# Shaping a minibinder for phytanoyl-CoA dioxygenase

A lone tryptophan sits among loops and short helices at this site on phytanoyl-CoA dioxygenase, in the company of leucines, valines and several positive charges. Facing it is a three-helix minibinder of 67 residues. All structures and binding outcomes here are computed, and none is measured in an experiment.

The target, possibly one domain of the protein: MNPTTLSPVERIGIPHSETTIGETYDCEPTLNDQQVFEFCRKGYLVLEGVVEDEVNHRMMDFVDEHPEHQPLELLTEDWFVDGVFKNPQAAGAVRSLLGKDFKLPQTLCNHRAPCPAPPQGWHRDGGSIYTPRLDYLQVFYYPQDTPKEAGPTEVVPGSHFLRTKANYMAHLRSVKLSVPTTAPAGSIFITVYSIWHRKGRSTTNGFRNLFKYNYWRTTEPRRDWKLTPILTFLGPLSTATLLRAV

The starting binder: MEKEDILYFLFLGFEILYELYKNSKISRKELKQILLQFAELFFDDDNDPDVIEEFVEEIIEDFEEEI

The predicted pose of the binder on its target:
């Protein structure tokens, strides 16, 4: 076996067969038409406190022993995979947006930030730009109460529609009407990947943990969410239709 | 109207301006003036006006690149 061909989990001695890597998942969609419409318009949705407190507490114990940026052994941990990745409300929302048989996250990171700290610069992950096609979602999980003082991620609703590269956004300071993703422990935020965001200023002590990961579509966009019967006459409405700017 | 709706409409406004500029319904000077007015709705006064102007100019240059 050539060590230079090993994936990150294989390099720490974990075979893919013990992880969520390559796994597809299906479940009942949980979002209705209005929730999907608002997600496409705003670029994010919030699921407040949906992760059970037992899971949140276990995660907080875990990060004390595993402060690394990519704690990949979590991909093998049933309490985490079932409680977070496959959480019925969170997976149901992903199912509503990406359709059946979506791919589970293949990696994750913990943005474990020491506090206090200045805000990060505004950015879009991976140099992403506007696209009407929702092929994957960026998701983050707060295992702890994250008030404004703890420096939650801030998002700019609607910014996923900006077609331009907007490289100068990194030099901007405050954006009016940006939304700090303040949340109780167990909250999950689901975003369009290109949304403007940054880590906010923190004035507390300690650490702010935020777990970040992606889900992927495997099927063509269609009306994958819970339907309101009166709206069935709209034909092949999908997230690709709803995310079209023009 | 929720404040998040305000941002949505402002970002849709960028698409409208792109179409107007692409179809020569407004000049580059008019586009820049309108975008600078939009910027006042987006950015708090802790932003350097020169940085805002560079951001607006980048948007116009990106529009021109797509045309």
């Amino acid at each position: 076996m050539n060590p230079t061909t090993l994936s990150p989990v294989e390099r720490i001695g974990i075979p893919h067969s013990e992880t969520t890597i390559g796994e597809t998942y299906d479940c009942e969609p949980t979002l209705n038409d209005q929730q999907v419409f608002e997600f496409c318009r705003k670029g994010y949705l919030v699921l407040e406190g949906v992760v059970e407190d037992e899971v949140n507490h276990r995660m907080m114990d875990f990060v004390d022993e595993h402060p690394e940026h990519q704690p990949l052994e979590l991909l093998t941990e049933d309490w985490f995979v079932d409680g977070v990745f496959k959480n019925p409300q969170a997976a149901g929302a992903v199912r509503s947006l990406l359709g059946k048989d979506f791919k589970l996250p293949q990696t994750l990171c913990n943005h474990r930030a020491p506090c206090p700290a200045p805000p990060q610069g505004w950015h879009r992950d991976g140099g992403s730009i506007y696209t009407p096609r929702l092929d994957y979602l960026q998701v983050f999980y707060y295992p702890q109460d994250t008030p404004k003082e703890a420096g939650p991620t801030e998002v700019v609703p609607g910014s996923h529609f900006l077609r331009t590269k907007a490289n100068y956004m990194a030099h901007l300071r405050s954006v009016k009407l940006s939304v700090p993703t303040t949340a109780p422990a167990g909250s999950i935020f689901i975003t369009v990947y290109s949304i403007w965001h940054r880590k906010g200023r923190s004035t507390t002590n300690g650490f702010r943990n935020l777990f970040k990961y992606n889900y992927w579509r495997t099927t063509e966009p269609r009306r994958d969410w819970k339907l309101t019967p009166i709206l069935t006459f709209l034909g092949p409405l999908s997230t690709a239709t709803l995310l079209r700017a023009v | 109207m929720e404040k998040e709706d305000i941002l949505y409409f402002l970002f849709l406004g960028f698409e409208i301006l792109y179409e107007l500029y692409k179809n020569s319904k407004i000049s580059r000077k008019e586009l820049k003036q309108i975008l600078l007015q939009f910027a006042e709705l987006f950015f708090d006064d802790d932003n350097d006006p020169d940085v805002i102007e560079e951001f607006v100019e980048e948007i116009i240059e990106d529009f021109e690149e797509e045309i």

The binder's first helix lies along target residues 156–163, with its beginning near R41 and K42. The end of its second helix and the following loop meet target residues 172–176, and its third helix covers 163–172. Each round makes changes to the baseline, the best design so far.

## 1. Positions 44 and 59

What comes of D44R+I59M? The design ranks about the same, so the baseline stays. R44 keeps the backbone hydrogen bond to target S174, which suggests that the side chain's charge matters little here. M59 rests more fully on target T164, while binder F55 and F63 give up some packing.

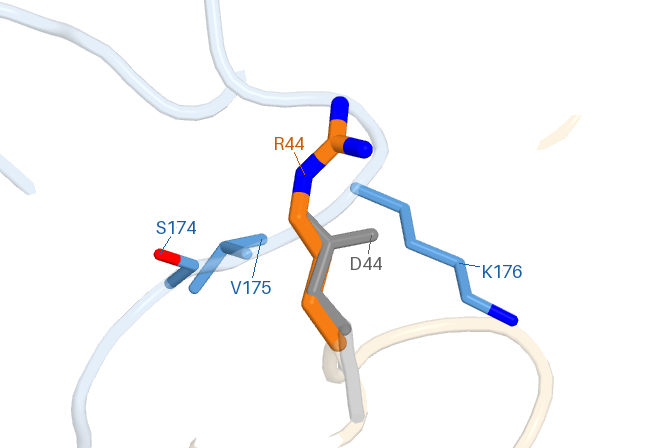
D44R beside target S174, V175 and K176, with the old side chain gray, the new one orange and target residues blue. These views use one predicted model apiece and draw its polar contacts as dashes; the text goes by what most predictions agree on, which may be fewer bonds.

## 2. Positions 4, 14 and 42

How does E4L+F14L+F42K fare? Computed binding falls sharply, and the model cannot place the binder reliably. In the baseline, E4 pairs with target K42 and hydrogen-bonds to target Y44, F14 rests on target L162, and F42 bonds through its backbone to target K176. The new lysine may suit these partly oily, partly positive surroundings poorly, but no change is isolated.

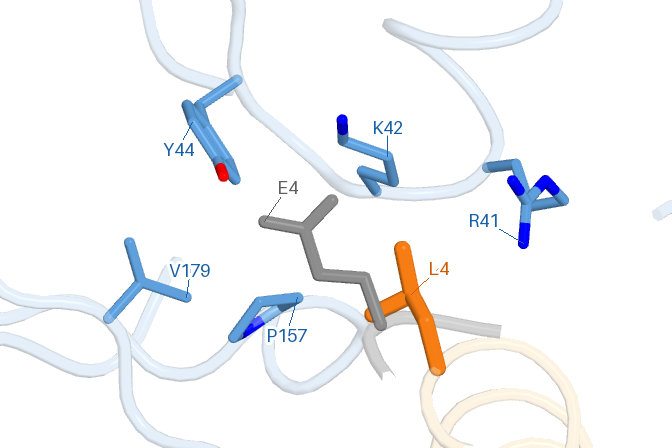
E4L with target K42, Y44 and P157.

## 3. Positions 42, 58 and 62

And F42M+E58N+D62S? The ranking is essentially unchanged. The shorter N58 and S62 lose hydrogen bonds to the target backbone at K165, N167 and Y168. Meanwhile, binder M42 and F11 both reach target W196, and this nonpolar packing may offset the losses.

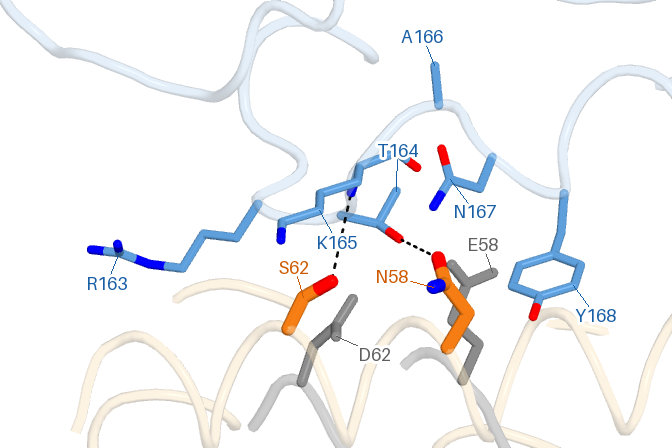
E58N and D62S along target residues R163 to Y168.

## 4. Positions 11 and 51

Where does F11S+V51T leave the design? It is expected to be a weaker binder. The F11 ring spreads across target V156, G158, S159 and L162, whereas serine touches only F161. T51 still meets target H171, so the missing ring is the likelier cause.

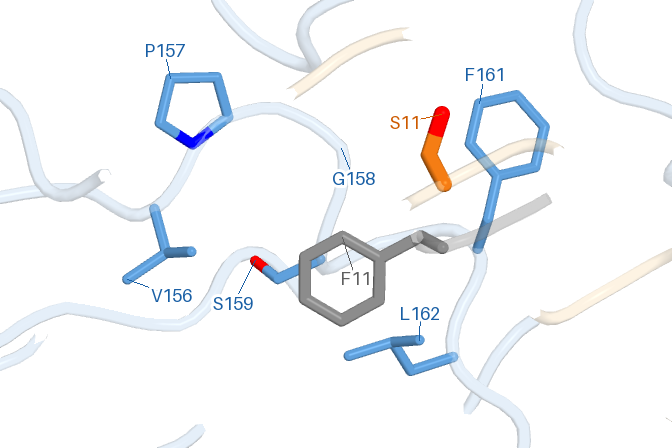
F11S near target V156, G158, F161 and L162.

## 5. Positions 15, 43, 44 and 63

What happens with E15M+F43Y+D44Y+F63Q? The calculation strongly disfavors it and finds no dependable binding arrangement. The changes remove the E15 salt bridge to target R163, add a hydroxyl to the ring facing target L172 and V175, enlarge residue 44 and replace the ring on target R163 and T164. Their effects cannot be separated.

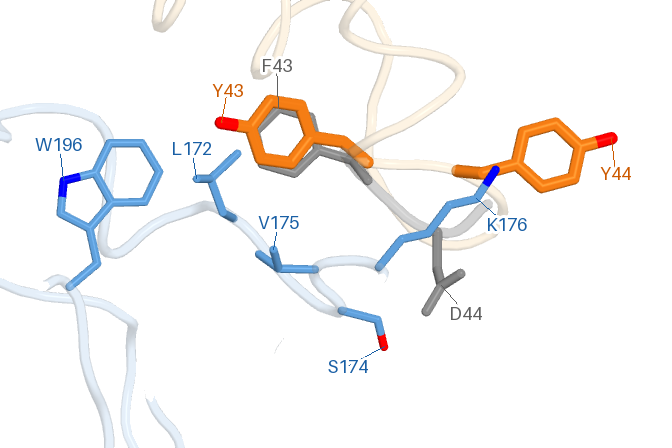
F43Y and D44Y near target L172, S174, V175 and K176.

## 6. Positions 3, 11, 40 and 55

Which way does K3D+F11S+E40Q+F55Q move the prediction? Computed binding goes far down, and the binder's placement becomes uncertain. Two broadly packed rings turn polar at once: F11, and F55, which covers target A166, Y168, M169, L172 and W196. That probably matters more than the changes beside target L177 and K176.

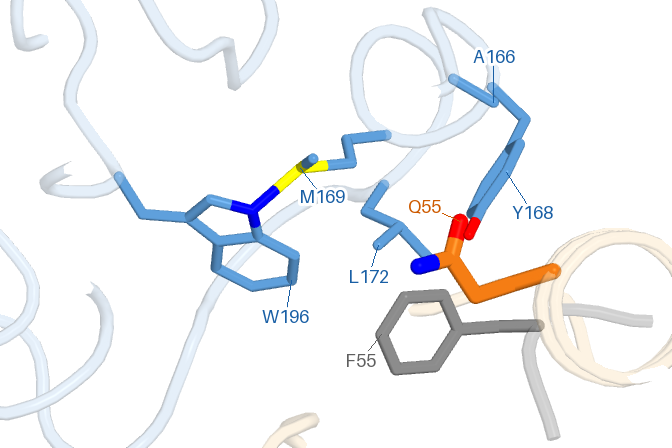
F55Q with target Y168, M169, L172 and W196.

## 7. Positions 54 and 55

What does the calculation make of E54P+F55Y? The pair ranks much worse, with no trustworthy model of the complex. Proline replaces a glutamate lying against target Y168 and, lacking a backbone NH, may distort the third helix. Tyrosine brings a hydroxyl into the largely nonpolar patch that F55 occupies. Either could be responsible.

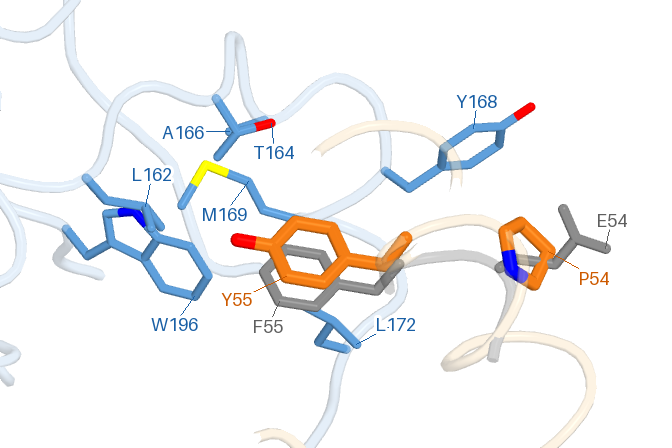
F55Y and E54P near target Y168, L172 and W196.

## 8. Positions 11 and 12

How about F11N+L12Q? It is predicted to weaken binding. Like serine, N11 touches only target F161 and leaves the ring's former partners behind. Residue 12 merely grazes the target's tail before and after, so the result again points toward a need for nonpolar bulk at 11.

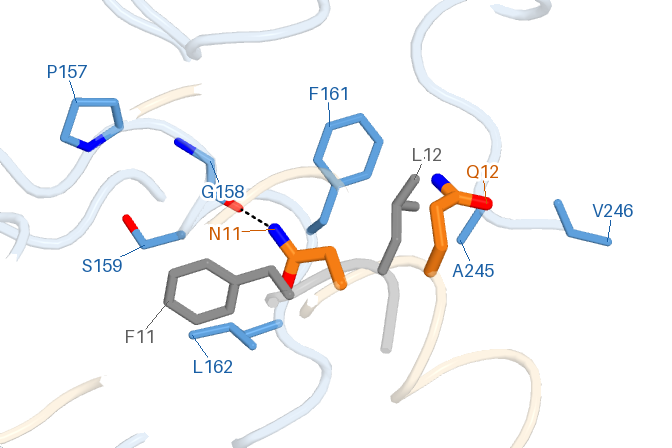
F11N and L12Q near target F161, L162, A245 and V246.

## 9. Positions 15 and 42

What follows from E15K+F42Y? The design ranks worse. K15 gives up the salt bridge to target R163 and bonds to the backbone of V246, plausibly avoiding a like charge. Binder Y42 keeps its backbone bond and adds packing on target L177, but binder E4 loses its salt bridge to target K42.

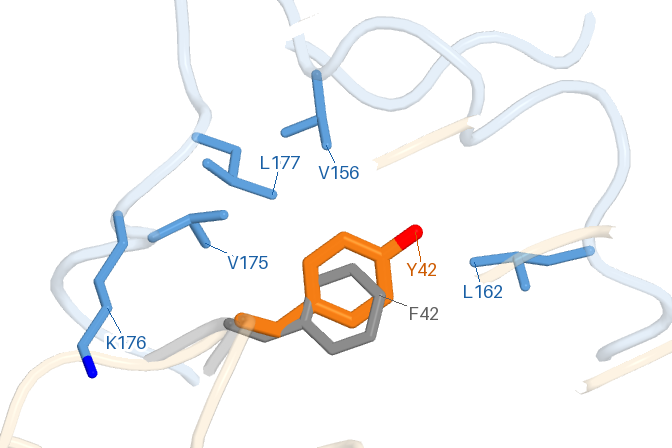
F42Y beside target V175, K176 and L177.

## 10. Positions 15 and 43

Where does E15N+F43L land? It is expected to be a much stronger binder and becomes the baseline. N15 trades the salt bridge for a hydrogen bond to the backbone of target F161, while still lying against R163. L43 keeps target L172 but releases V175, and binder D62 gains a bond to the backbone of target A166. The smaller side chains may seat better, though neither is tested alone.

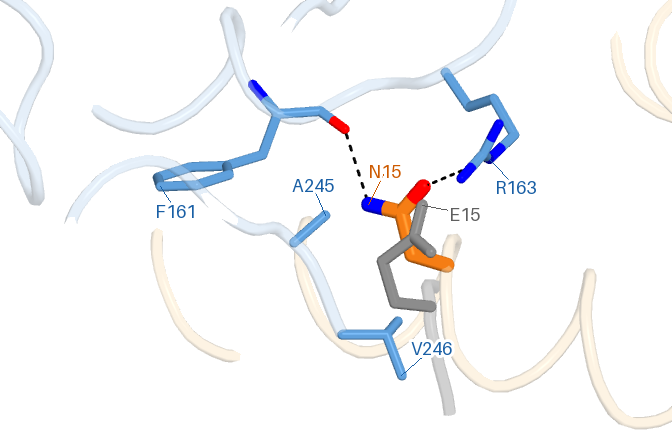
E15N with target F161, R163 and A245.

## 11. Positions 4, 8 and 54

How does E4L+Y8E+E54R compare? The calculation disfavors it. L4 cannot make glutamate's polar bonds to target K42 and Y44. E8 forms a salt bridge with target R41 but leaves F161, and R54 adds a hydrogen bond to target Y168. The new bonds apparently fail to cover the losses.

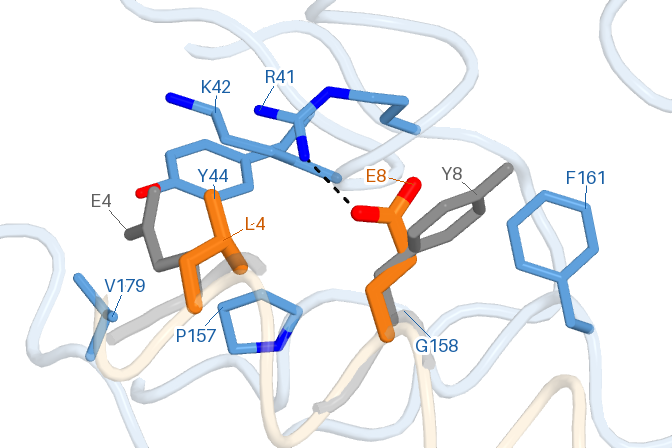
E4L and Y8E near target R41, K42, Y44 and F161.

## 12. Positions 1, 15 and 43

What is the effect of M1D+N15D+L43F? Computed binding drops steeply. Residue 1 makes no lasting contact either way. D15 restores a salt bridge to target R163 but loses the backbone bond to F161, and F43 touches target L172, V175 and W196. This roughly reverses round 10, and shows that a salt bridge and broader packing need not improve a prediction.

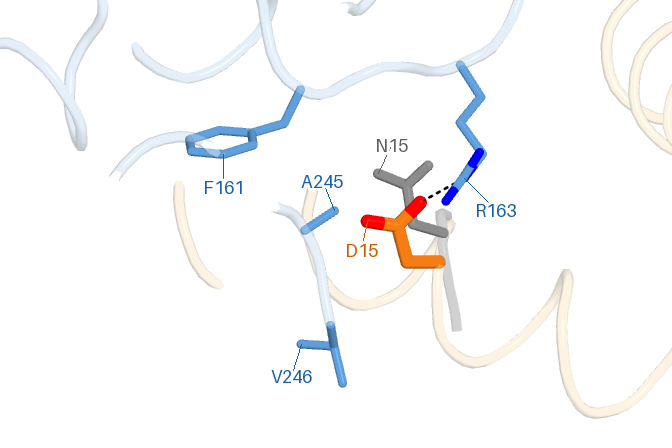
N15D with target F161, R163 and A245.

## 13. Positions 4 and 44

What about E4L+D44G? The ranking hardly moves, and the baseline stands. L4 again loses its polar bonds but still packs against target K42 and P157. G44 holds the backbone bond to target S174 without a side chain. Unless the two changes cancel, E4 looks dispensable, which shifts suspicion in round 11 toward Y8E.

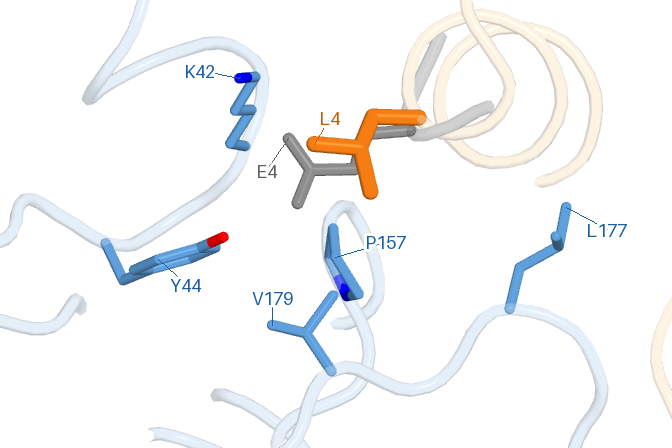
E4L beside target K42, Y44 and P157.

## 14. Positions 18, 42, 44 and 58

How does Y18M+F42L+D44G+E58D turn out? It is predicted to strengthen binding, and all four changes carry forward. Residue 18 moves from target R163 to T164, and binder E19 gains a salt bridge with R163. L42 adds target V175 to its packing on W196, while G44 and the shorter D58 preserve their bonds to the target backbone. The credit belongs to the set.

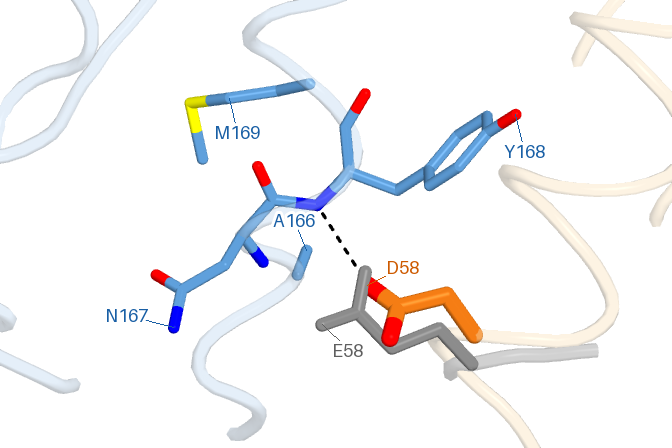
E58D with target A166, N167 and Y168.

## 15. Positions 43, 46, 54 and 66

What does L43R+D46N+E54D+E66V do? The design ranks far worse. R43 abandons target L172, and N46 loses both hydrogen bonds to target S174. D54 no longer reaches target Y168, and V66 loses an already faint contact. The loosened binder loop is a plausible cause, since arginine is a poor match for a leucine partner.

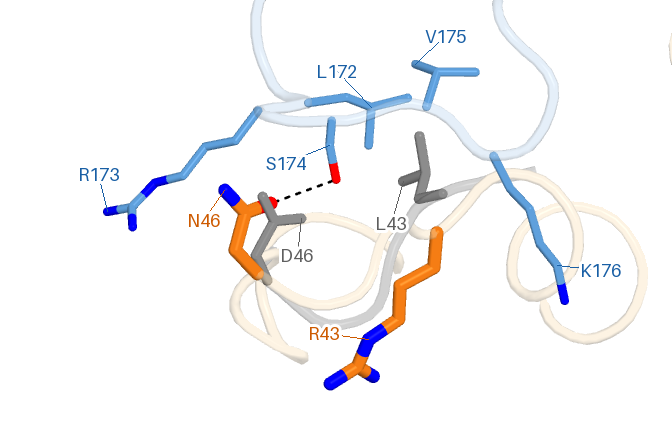
D46N and L43R along target residues L172 to K176.

## 16. Positions 3, 17 and 54

And what of K3D+L17N+E54R? Computed binding goes up, making this the new baseline. Residue 3 still touches target L177, residue 54 still lies on target Y168, and residue 17 remains without a steady partner. The contacts do not explain the gain.

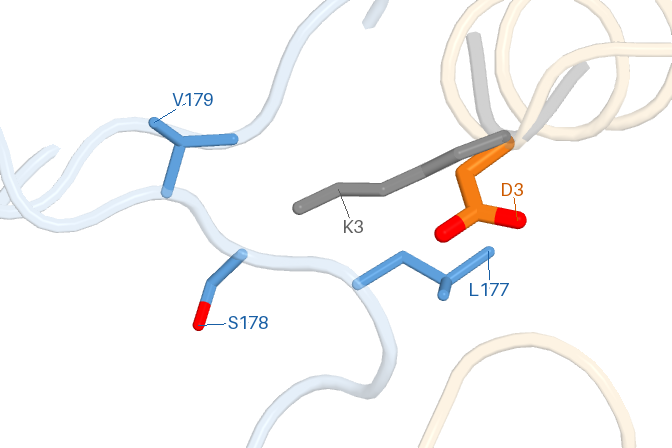
K3D beside target L177, S178 and V179.

## 17. Positions 8, 19 and 40

What results from Y8E+E19Q+E40K? The calculation disfavors the set, so it is dropped. E8 gains a salt bridge to target R41 and still touches F161, but Q19 loses the bridge to target R163, and binder E4 loses its bond to target Y44. K40 keeps its backbone bond to target K176, though the like charges may repel.

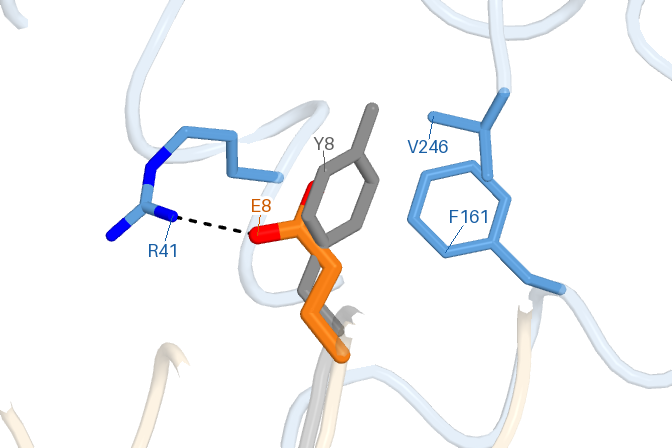
Y8E with target R41, F161 and V246.

## What the target favors

The best design comes from round 16 and ranks far better than the start, with a confidently predicted interface. It carries K3D+E15N+L17N+Y18M+F42L+F43L+D44G+E54R+E58D.

Its sequence: MEDEDILYFLFLGFNINMELYKNSKISRKELKQILLQFAELLLGDDNDPDVIERFVEDIIEDFEEEI

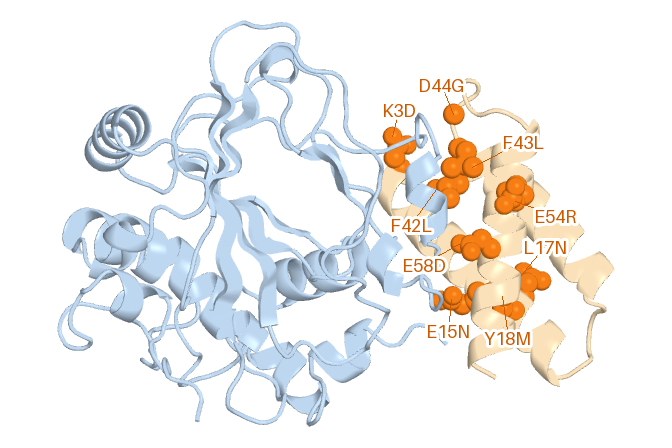
The final complex, with the target pale blue, the binder pale orange and side chains that differ from the start as orange spheres.

The predictions favor a nonpolar center, with binder F11 and F55 on either of two patches that share target W196, and leucines at binder positions 42 and 43 against target V175 and L172. Every design that makes 11 or 55 more polar ranks worse, though always alongside other changes.

Around that center, the favored designs make hydrogen bonds to the target backbone: binder N15 to F161 and R163, D46 and N47 to the R173–S174 stretch, D58 to N167 and Y168, and D62 to A166. Binder positions 40, 42 and 44 bond through their own backbone, and 44 tolerates anything tried from glycine to arginine, apart from tyrosine in one disfavored set. At the edges, binder D5 and E19 pair with target R41 and R163.

The calculations argue for avoiding a charge at binder position 15, glutamate in place of Y8, a positive residue at 42 or 43, and proline at 54. They suggest securing the packing and backbone bonds first, since an added salt bridge alone is no assurance of stronger predicted binding.